# Reading a nanobody interface, mutation by mutation

How do you grip a surface that is both oily and acidic? Hydrophobic side chains favor burial, while carboxylates resist losing their water unless offered a polar partner. That was the problem posed by this largely helical site on a bacterial DUF3791 domain-containing protein.

The target: MDKKLIRYTVACVNEFAANKSLTEKQAFYYLCNHGAMDFLVEFYDVEHTLSFEDAINDLTLVSQQNGGKIQ

The starting nanobody: QVQLQESGGGLVQAGGSLRLSCAASGYTISTYNMGWYRQAPGKEREFVAAISSNGRTGYADSVKGRFTISRDNAKNTVYLQMNSLKPEDTAVYYCAALRGFLGRAEYWGQGTQVTVSS

Computed backbone of the complex, before any changes:
């Protein structure tokens, strides 16, 4: 259970980094600082059923709602 | 052709309640995550609430505790119960069939105006 969540969150960070042209460290801190990692953990049961494209769009929106500026 | 049609908007006094409905045609909603978004004049469209195909719900912080999203797959309809309305809730409310959970809609409704007077 925890291992599947951790694996999924790492995959999402990596996909977000690639999509936004960030390093993985930059993406991790950005998502953490704007509540998107908390969102991903809370809604894992929905998010892991989505394509990465759709999950990344969700993370982008959550981050923007909490002051993030990356589009 | 997929259509989402919102209804139930209107003018209401602060502290009041409204119930929005979103009737879908041209597909069954049972396979979609569904959501409500809103847009006030001069502002970007913002997330309000979502309900997954299997009933998991999520809410924007600004509406949490006051708004409840629900779905009735038999009626092919999504609802937004809005209680304790504030002037800040004034916006056009849009129903959406979502590809994601919060961010990306495949289909949008036409919108219904909600106006909350003080």
């Amino acid at each position: 259970m925890d291992k599947k969540l951790i694996r999924y969150t790492v995959a999402c960070v990596n996909e977000f980094a690639a999509n936004k042209s960030l390093t993985e460290k930059q993406a991790f801190y950005y998502l953490c600082n704007h509540g998107a990692m908390d969102f991903l953990v809370e809604f894992y049961d929905v998010e892991h059923t989505l394509s990465f494209e759709d999950a990344i769009n969700d993370l982008t929106l959550v981050s923007q709602q909490n002051g993030g500026k990356i589009q | 052709q997929v259509q989402l049609q919102e209804s139930g908007g209107g003018l209401v006094q602060a502290g009041g309640s409204l119930r929005l409905s979103c009737a879908a045609s041209g597909y069954t909603i049972s396979t979609y995550n569904m959501g409500w978004y809103r847009q006030a004049p001069g502002k970007e469209r913002e997330f309000v609430a979502a309900i997954s195909s299997n009933g998991r719900t999520g809410y924007a912080d600004s509406v949490k505790g006051r708004f409840t999203i629900s779905r009735d797959n038999a009626k092919n309809t999504v609802y937004l119960q809005m209680n304790s309305l504030k002037p800040e809730d004034t916006a056009v409310y849009y129903c959406a069939a979502l590809r994601g959970f919060l961010g990306r809609a495949e289909y949008w409704g036409q919108g219904t105006q909600v106006t909350v007077s003080s």

Residues are numbered sequentially along each chain, with no antibody numbering scheme. Every structure and outcome here was computed, and no affinity was measured. Each trial mutated the parent sequence, meaning the best binder so far, and was compared with it.

## 1. N33H, G103Y and R104I

Introducing N33H, G103Y and R104I was predicted to lower binding sharply. In the binder, Asn33 of CDR1 had grazed the target's Val46 and Leu50. In CDR3, the Gly103 backbone had hydrogen-bonded to target Asp58, and Arg104 had formed a salt bridge with target Glu53. The variant had no reliable docking position, and we could not single out a culprit.

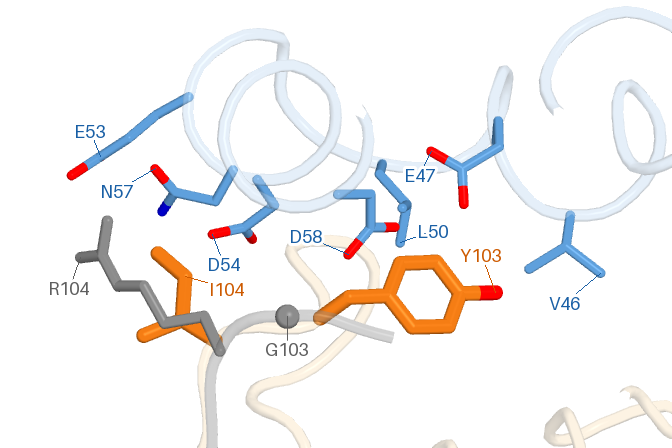
G103Y and R104I overlaid on the parent's pose near target Glu53 and Asp58, with old side chains gray, new ones orange and target residues blue. Only one of the repeated predictions is pictured each time, with dashes for its possible hydrogen bonds; the description keeps to bonds found in a majority of the models.

## 2. F101L

When we introduced F101L, we saw much looser predicted binding. Phe101, in CDR3, had nestled against the target's Phe39, Phe43 and Val46, its backbone bonded to target Asp58. With leucine, no dependable complex emerged. Hydrophobicity alone seemed insufficient: this patch probably needed the broad aromatic ring.

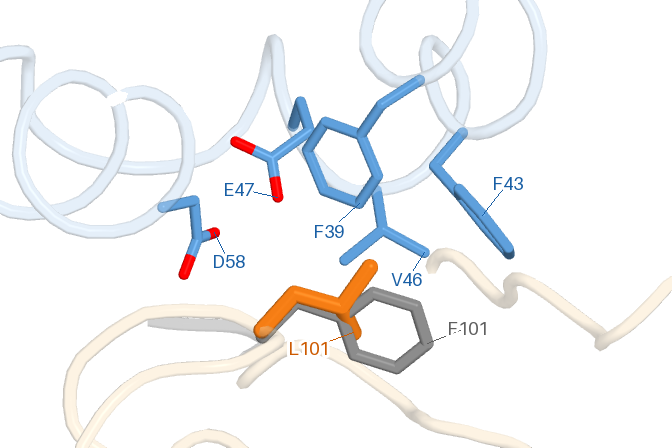
F101L beside target Phe39, Phe43 and Val46.

## 3. R56H, F101D and L102K

For R56H, F101D and L102K, the computed call was worse. Arg56, in CDR2, had formed a salt bridge with target Asp45, while Phe101 and Leu102 had both covered target Phe39. The variant's placement was uncertain. Putting charges against an oily patch plausibly hurt, though the mutations were not separated.

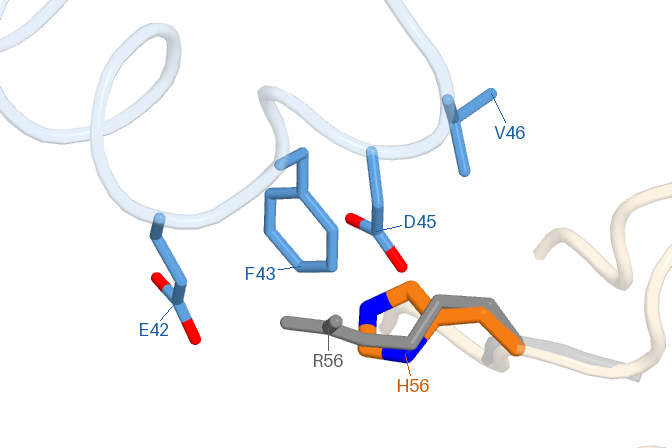
R56H overlaid on the parent's pose near target Glu42, Phe43, Asp45 and Val46.

## 4. S52M

For the S52M variant, expected binding was far weaker than the parent's. Ser52, in CDR2, had rested against target Val46. Methionine could suit valine chemically, but no convincing pose survived, suggesting too little room for its length.

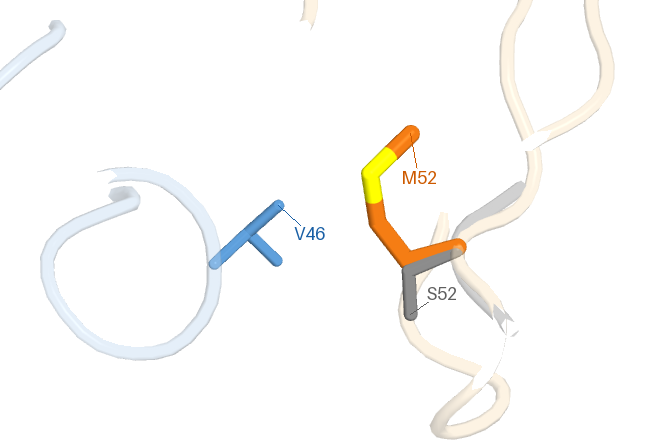
S52M overlaid on the parent's pose beside target Val46.

## 5. R99N

For predicted binding, R99N was harmful. Arg99, in CDR3, had paired with the target's Asp54. Asparagine is shorter and neutral, so it could not recreate that salt bridge, which may explain why the variant lacked a trustworthy pose.

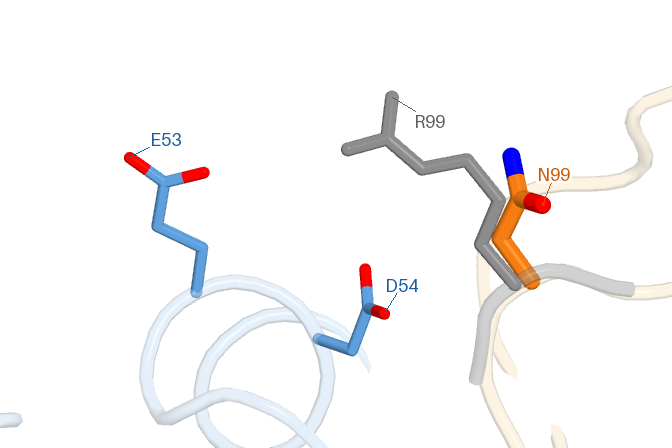
R99N near target Glu53 and Asp54.

## 6. R56K, G103R and R104N

Introducing R56K, G103R and R104N lowered predicted binding greatly. These positions had engaged the target's Asp45, Asp58 and Glu53, respectively, and the new complex could not be placed reliably. Net charge was unchanged, hinting that the shape and position of the side chains mattered.

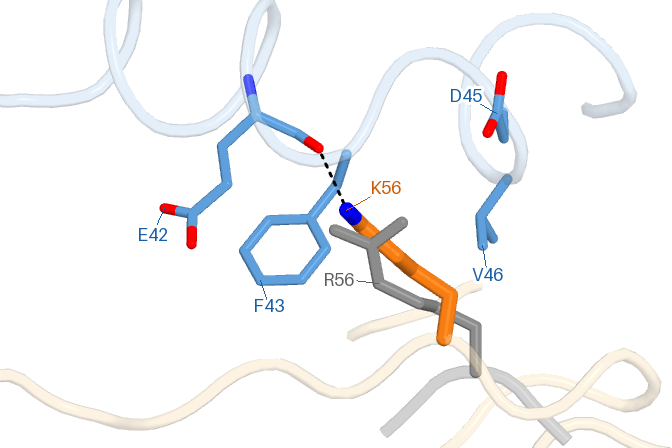
R56K near target Glu42, Phe43, Asp45 and Val46.

## 7. R104Y

With R104Y, we saw steady predicted binding. The binder's salt bridge to target Glu53 disappeared, and tyrosine only brushed target Asn57. That bridge was apparently dispensable here, perhaps because water competed for its charges. We kept the parent sequence.

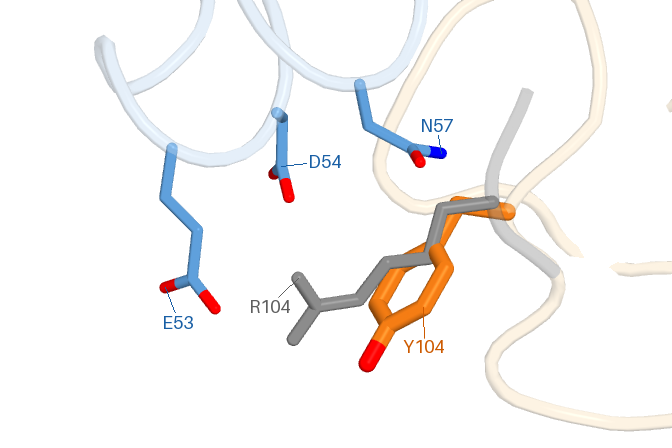
R104Y near target Glu53, Asp54 and Asn57.

## 8. L102F

For L102F, the computed call was worse. The binder's Leu102 had leaned on target Phe39 and offered its backbone to target Asp58. Phenylalanine left the docking uncertain, possibly because a rigid ring fitted poorly where a branched aliphatic chain had sat.

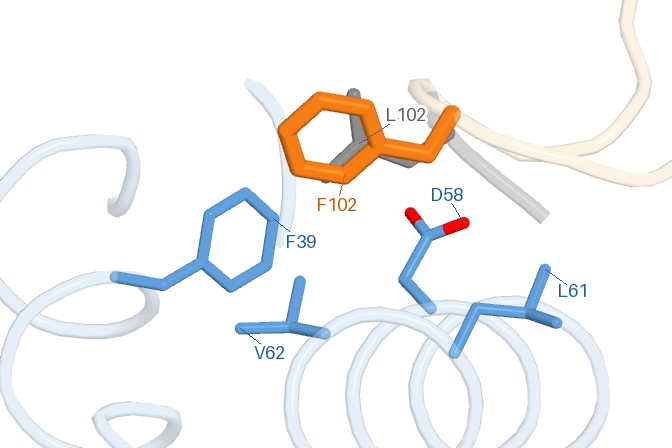
L102F among target Phe39, Asp58, Leu61 and Val62.

## 9. S52A

For the S52A variant, we expected stronger binding than the parent's. Alanine kept serine's contact with target Val46. Dropping the hydroxyl probably gave that nonpolar neighbor a better partner without methionine's bulk. This became the parent sequence.

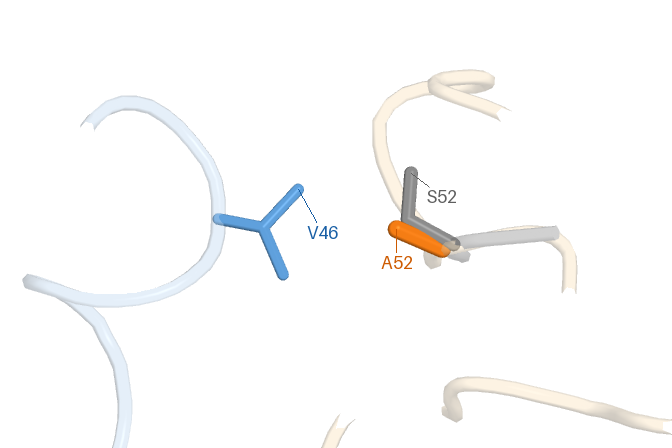
S52A beside target Val46.

## 10. N54R

For predicted binding, N54R was inconsequential. The binder's Asn54, in CDR2, had skimmed target Asp45 and Val46, and arginine made no lasting contact. A positive charge merely near an acid seemed to earn nothing, and the parent stayed.

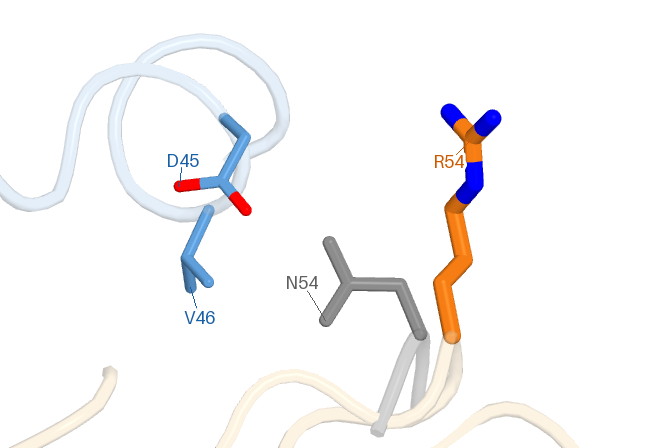
N54R near target Asp45 and Val46.

## 11. N54G, G100R and F101L

Introducing N54G, G100R and F101L was predicted to lower binding severely. The binder's Asn54 and Gly100 had made only glancing contacts, the latter with target Leu50, Asp54 and Asp58. No credible pose remained. Losing the Phe101 ring may have been enough, as in trial 2.

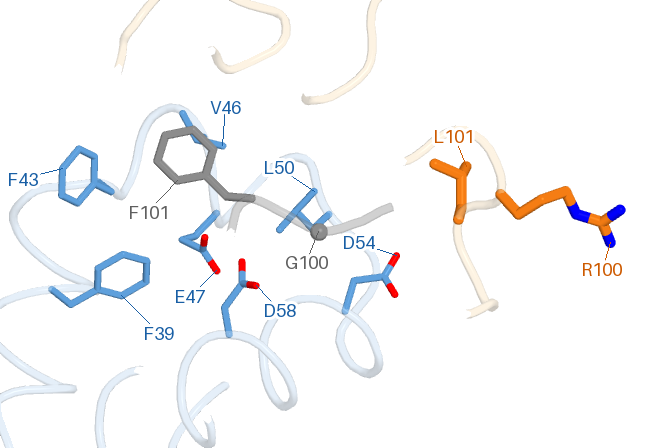
F101L and G100R overlaid on the parent's pose near target Phe39, Phe43, Asp54 and Asp58.

## 12. A52L, T57L and F101K

With A52L, T57L and F101K, we saw far looser predicted binding and no settled complex. Ala52 had fitted against target Val46, and CDR2's Thr57 had just reached target Phe43. Crowding at binder position 52 and a charge replacing the Phe101 ring were both plausible causes.

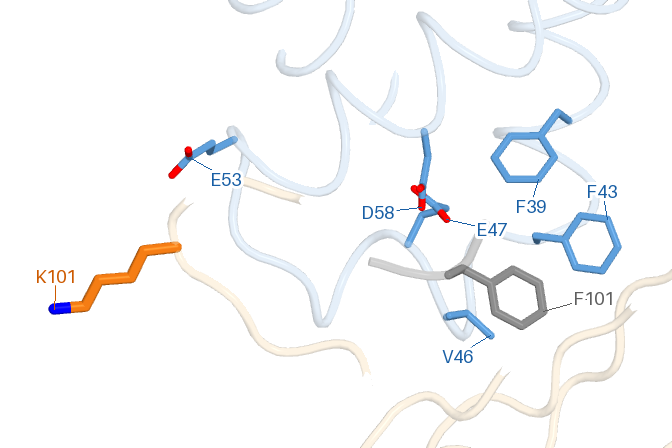
F101K overlaid on the parent's pose near target Phe39, Phe43 and Val46.

## 13. F101L with Ala52 present

For F101L on this parent, the computed call was much worse. The ring had covered target Phe39, Phe43 and Val46, and leucine again left the docking unresolved. Alanine at binder position 52 evidently could not compensate.

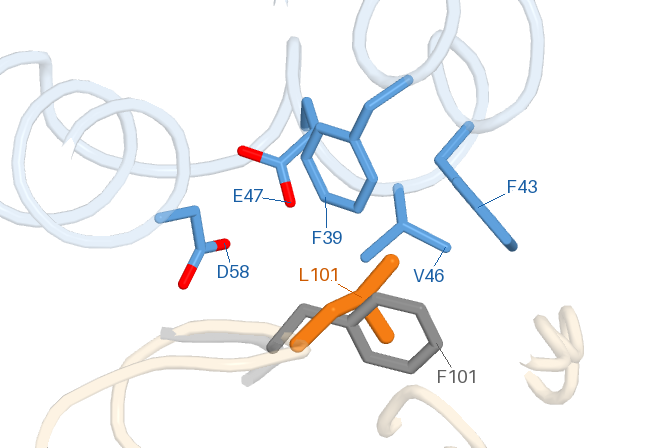
F101L near target Phe39, Phe43, Val46 and Asp58.

## 14. G103S

For the G103S variant, expected binding was far stronger than the parent's. In this parent, Gly103 had only grazed target Asn57, Asp58 and Leu61. Serine settled against Asn57 and hydrogen-bonded to both the side chain and backbone of Asp58.

Nearby, the binder's Leu102 gained contact with target Asp58 and Leu61, and framework Phe47 also reached Leu61. A small hydroxyl probably satisfied the acid while steadying the loop. We carried it forward.

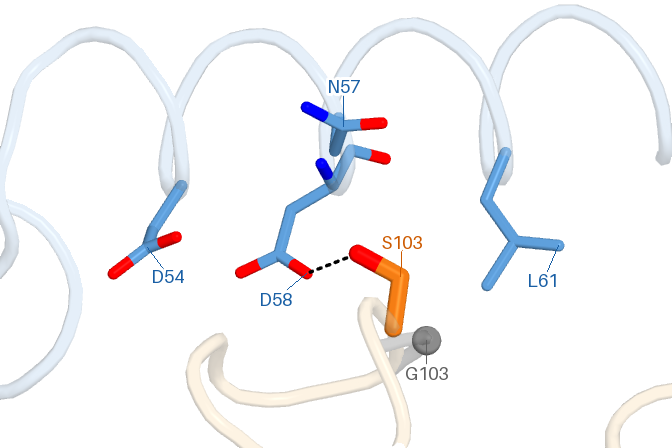
G103S beside target Asn57, Asp58 and Leu61.

## 15. T28S, G58F and L102I

For predicted binding, the combination of T28S, G58F and L102I was beneficial. Binder position 28, in CDR1, made no stable contact before or after, and Ile102 kept leucine's contacts with target Phe39, Asp58 and Leu61. In CDR2, where Gly58 had held nothing, Phe58 now met target Phe39 and Phe43. That added aromatic contact was an attractive explanation, but was never tested alone. All three mutations entered the parent sequence.

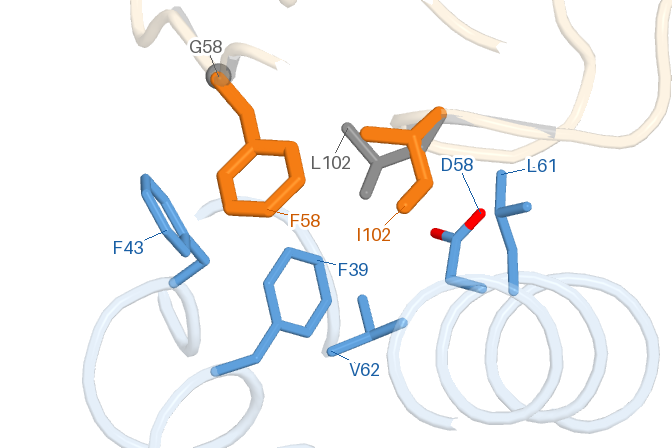
L102I and G58F near target Phe39, Phe43, Asp58 and Leu61.

## 16. R104P

Introducing R104P lowered predicted binding. In this parent, Arg104 had lain against target Asn57 and formed salt bridges with target Glu53 and Asp54. Proline held none of these. The binder's Phe47 also lost target Leu61, although Arg99 gained packing against target Asp54. Since tyrosine had been tolerated earlier, proline's backbone constraint, or arginine's larger role in this parent, may have explained the loss.

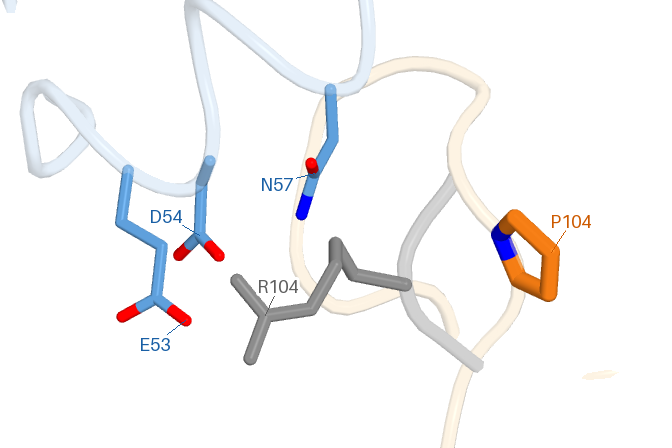
R104P near target Glu53, Asp54 and Asn57.

## 17. R56S

With R56S, we saw essentially steady predicted binding. Arg56 had bonded to the backbone of target Glu42, paired with Asp45 and lain across Phe43 and Val46. Serine kept only the Phe43 contact, and the binder's Asn54 lost its hydrogen bond to target Asp45. The contacts did not explain why this cost so little. We retained arginine.

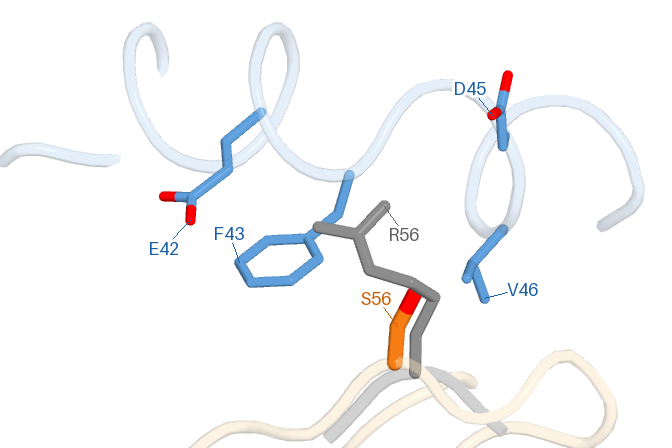
R56S near target Glu42, Phe43, Asp45 and Val46.

## What this target wanted

The best design came from trial 15 and carried T28S, S52A, G58F, L102I and G103S. Its interface was confidently modelled, and its predicted binding was far better than the starting nanobody's.

The final sequence: QVQLQESGGGLVQAGGSLRLSCAASGYSISTYNMGWYRQAPGKEREFVAAIASNGRTFYADSVKGRFTISRDNAKNTVYLQMNSLKPEDTAVYYCAALRGFISRAEYWGQGTQVTVSS

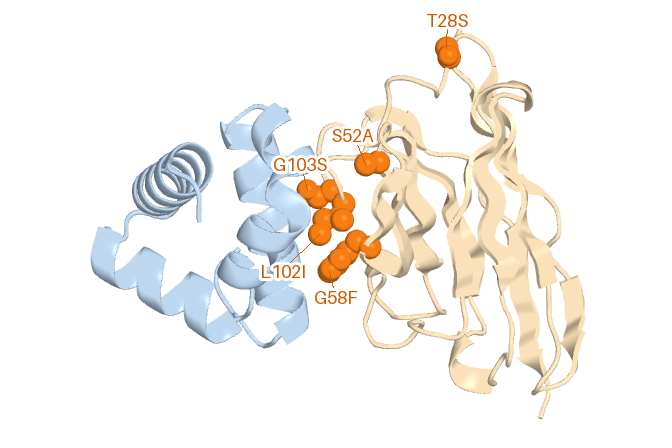
The final complex, with the target pale blue, the binder pale orange and side chains that differ from the start as orange spheres.

The predictions favored hydrophobic cover for the target's Phe39, Phe43, Val46 and Leu61. On the binder, that meant an aromatic ring at 101, a small nonpolar residue at 52 and leucine or isoleucine at 102, with support from Phe47 and probably Phe58.

For the acids, they favored well-placed partners: the backbone of binder residues 101 to 103 and the Ser103 hydroxyl for target Asp58, and Arg99 for target Asp54. The binder's Arg56 and Arg104 made salt bridges too, but each could be replaced in at least one setting.

The predictions argued against bulk at binder position 52, a short neutral residue at 99, loss of the ring at 101, a ring at 102 and proline at 104. Above all, they favored a close fit to the oily patch, with hydrogen bonds to the target's Asp58 alongside it.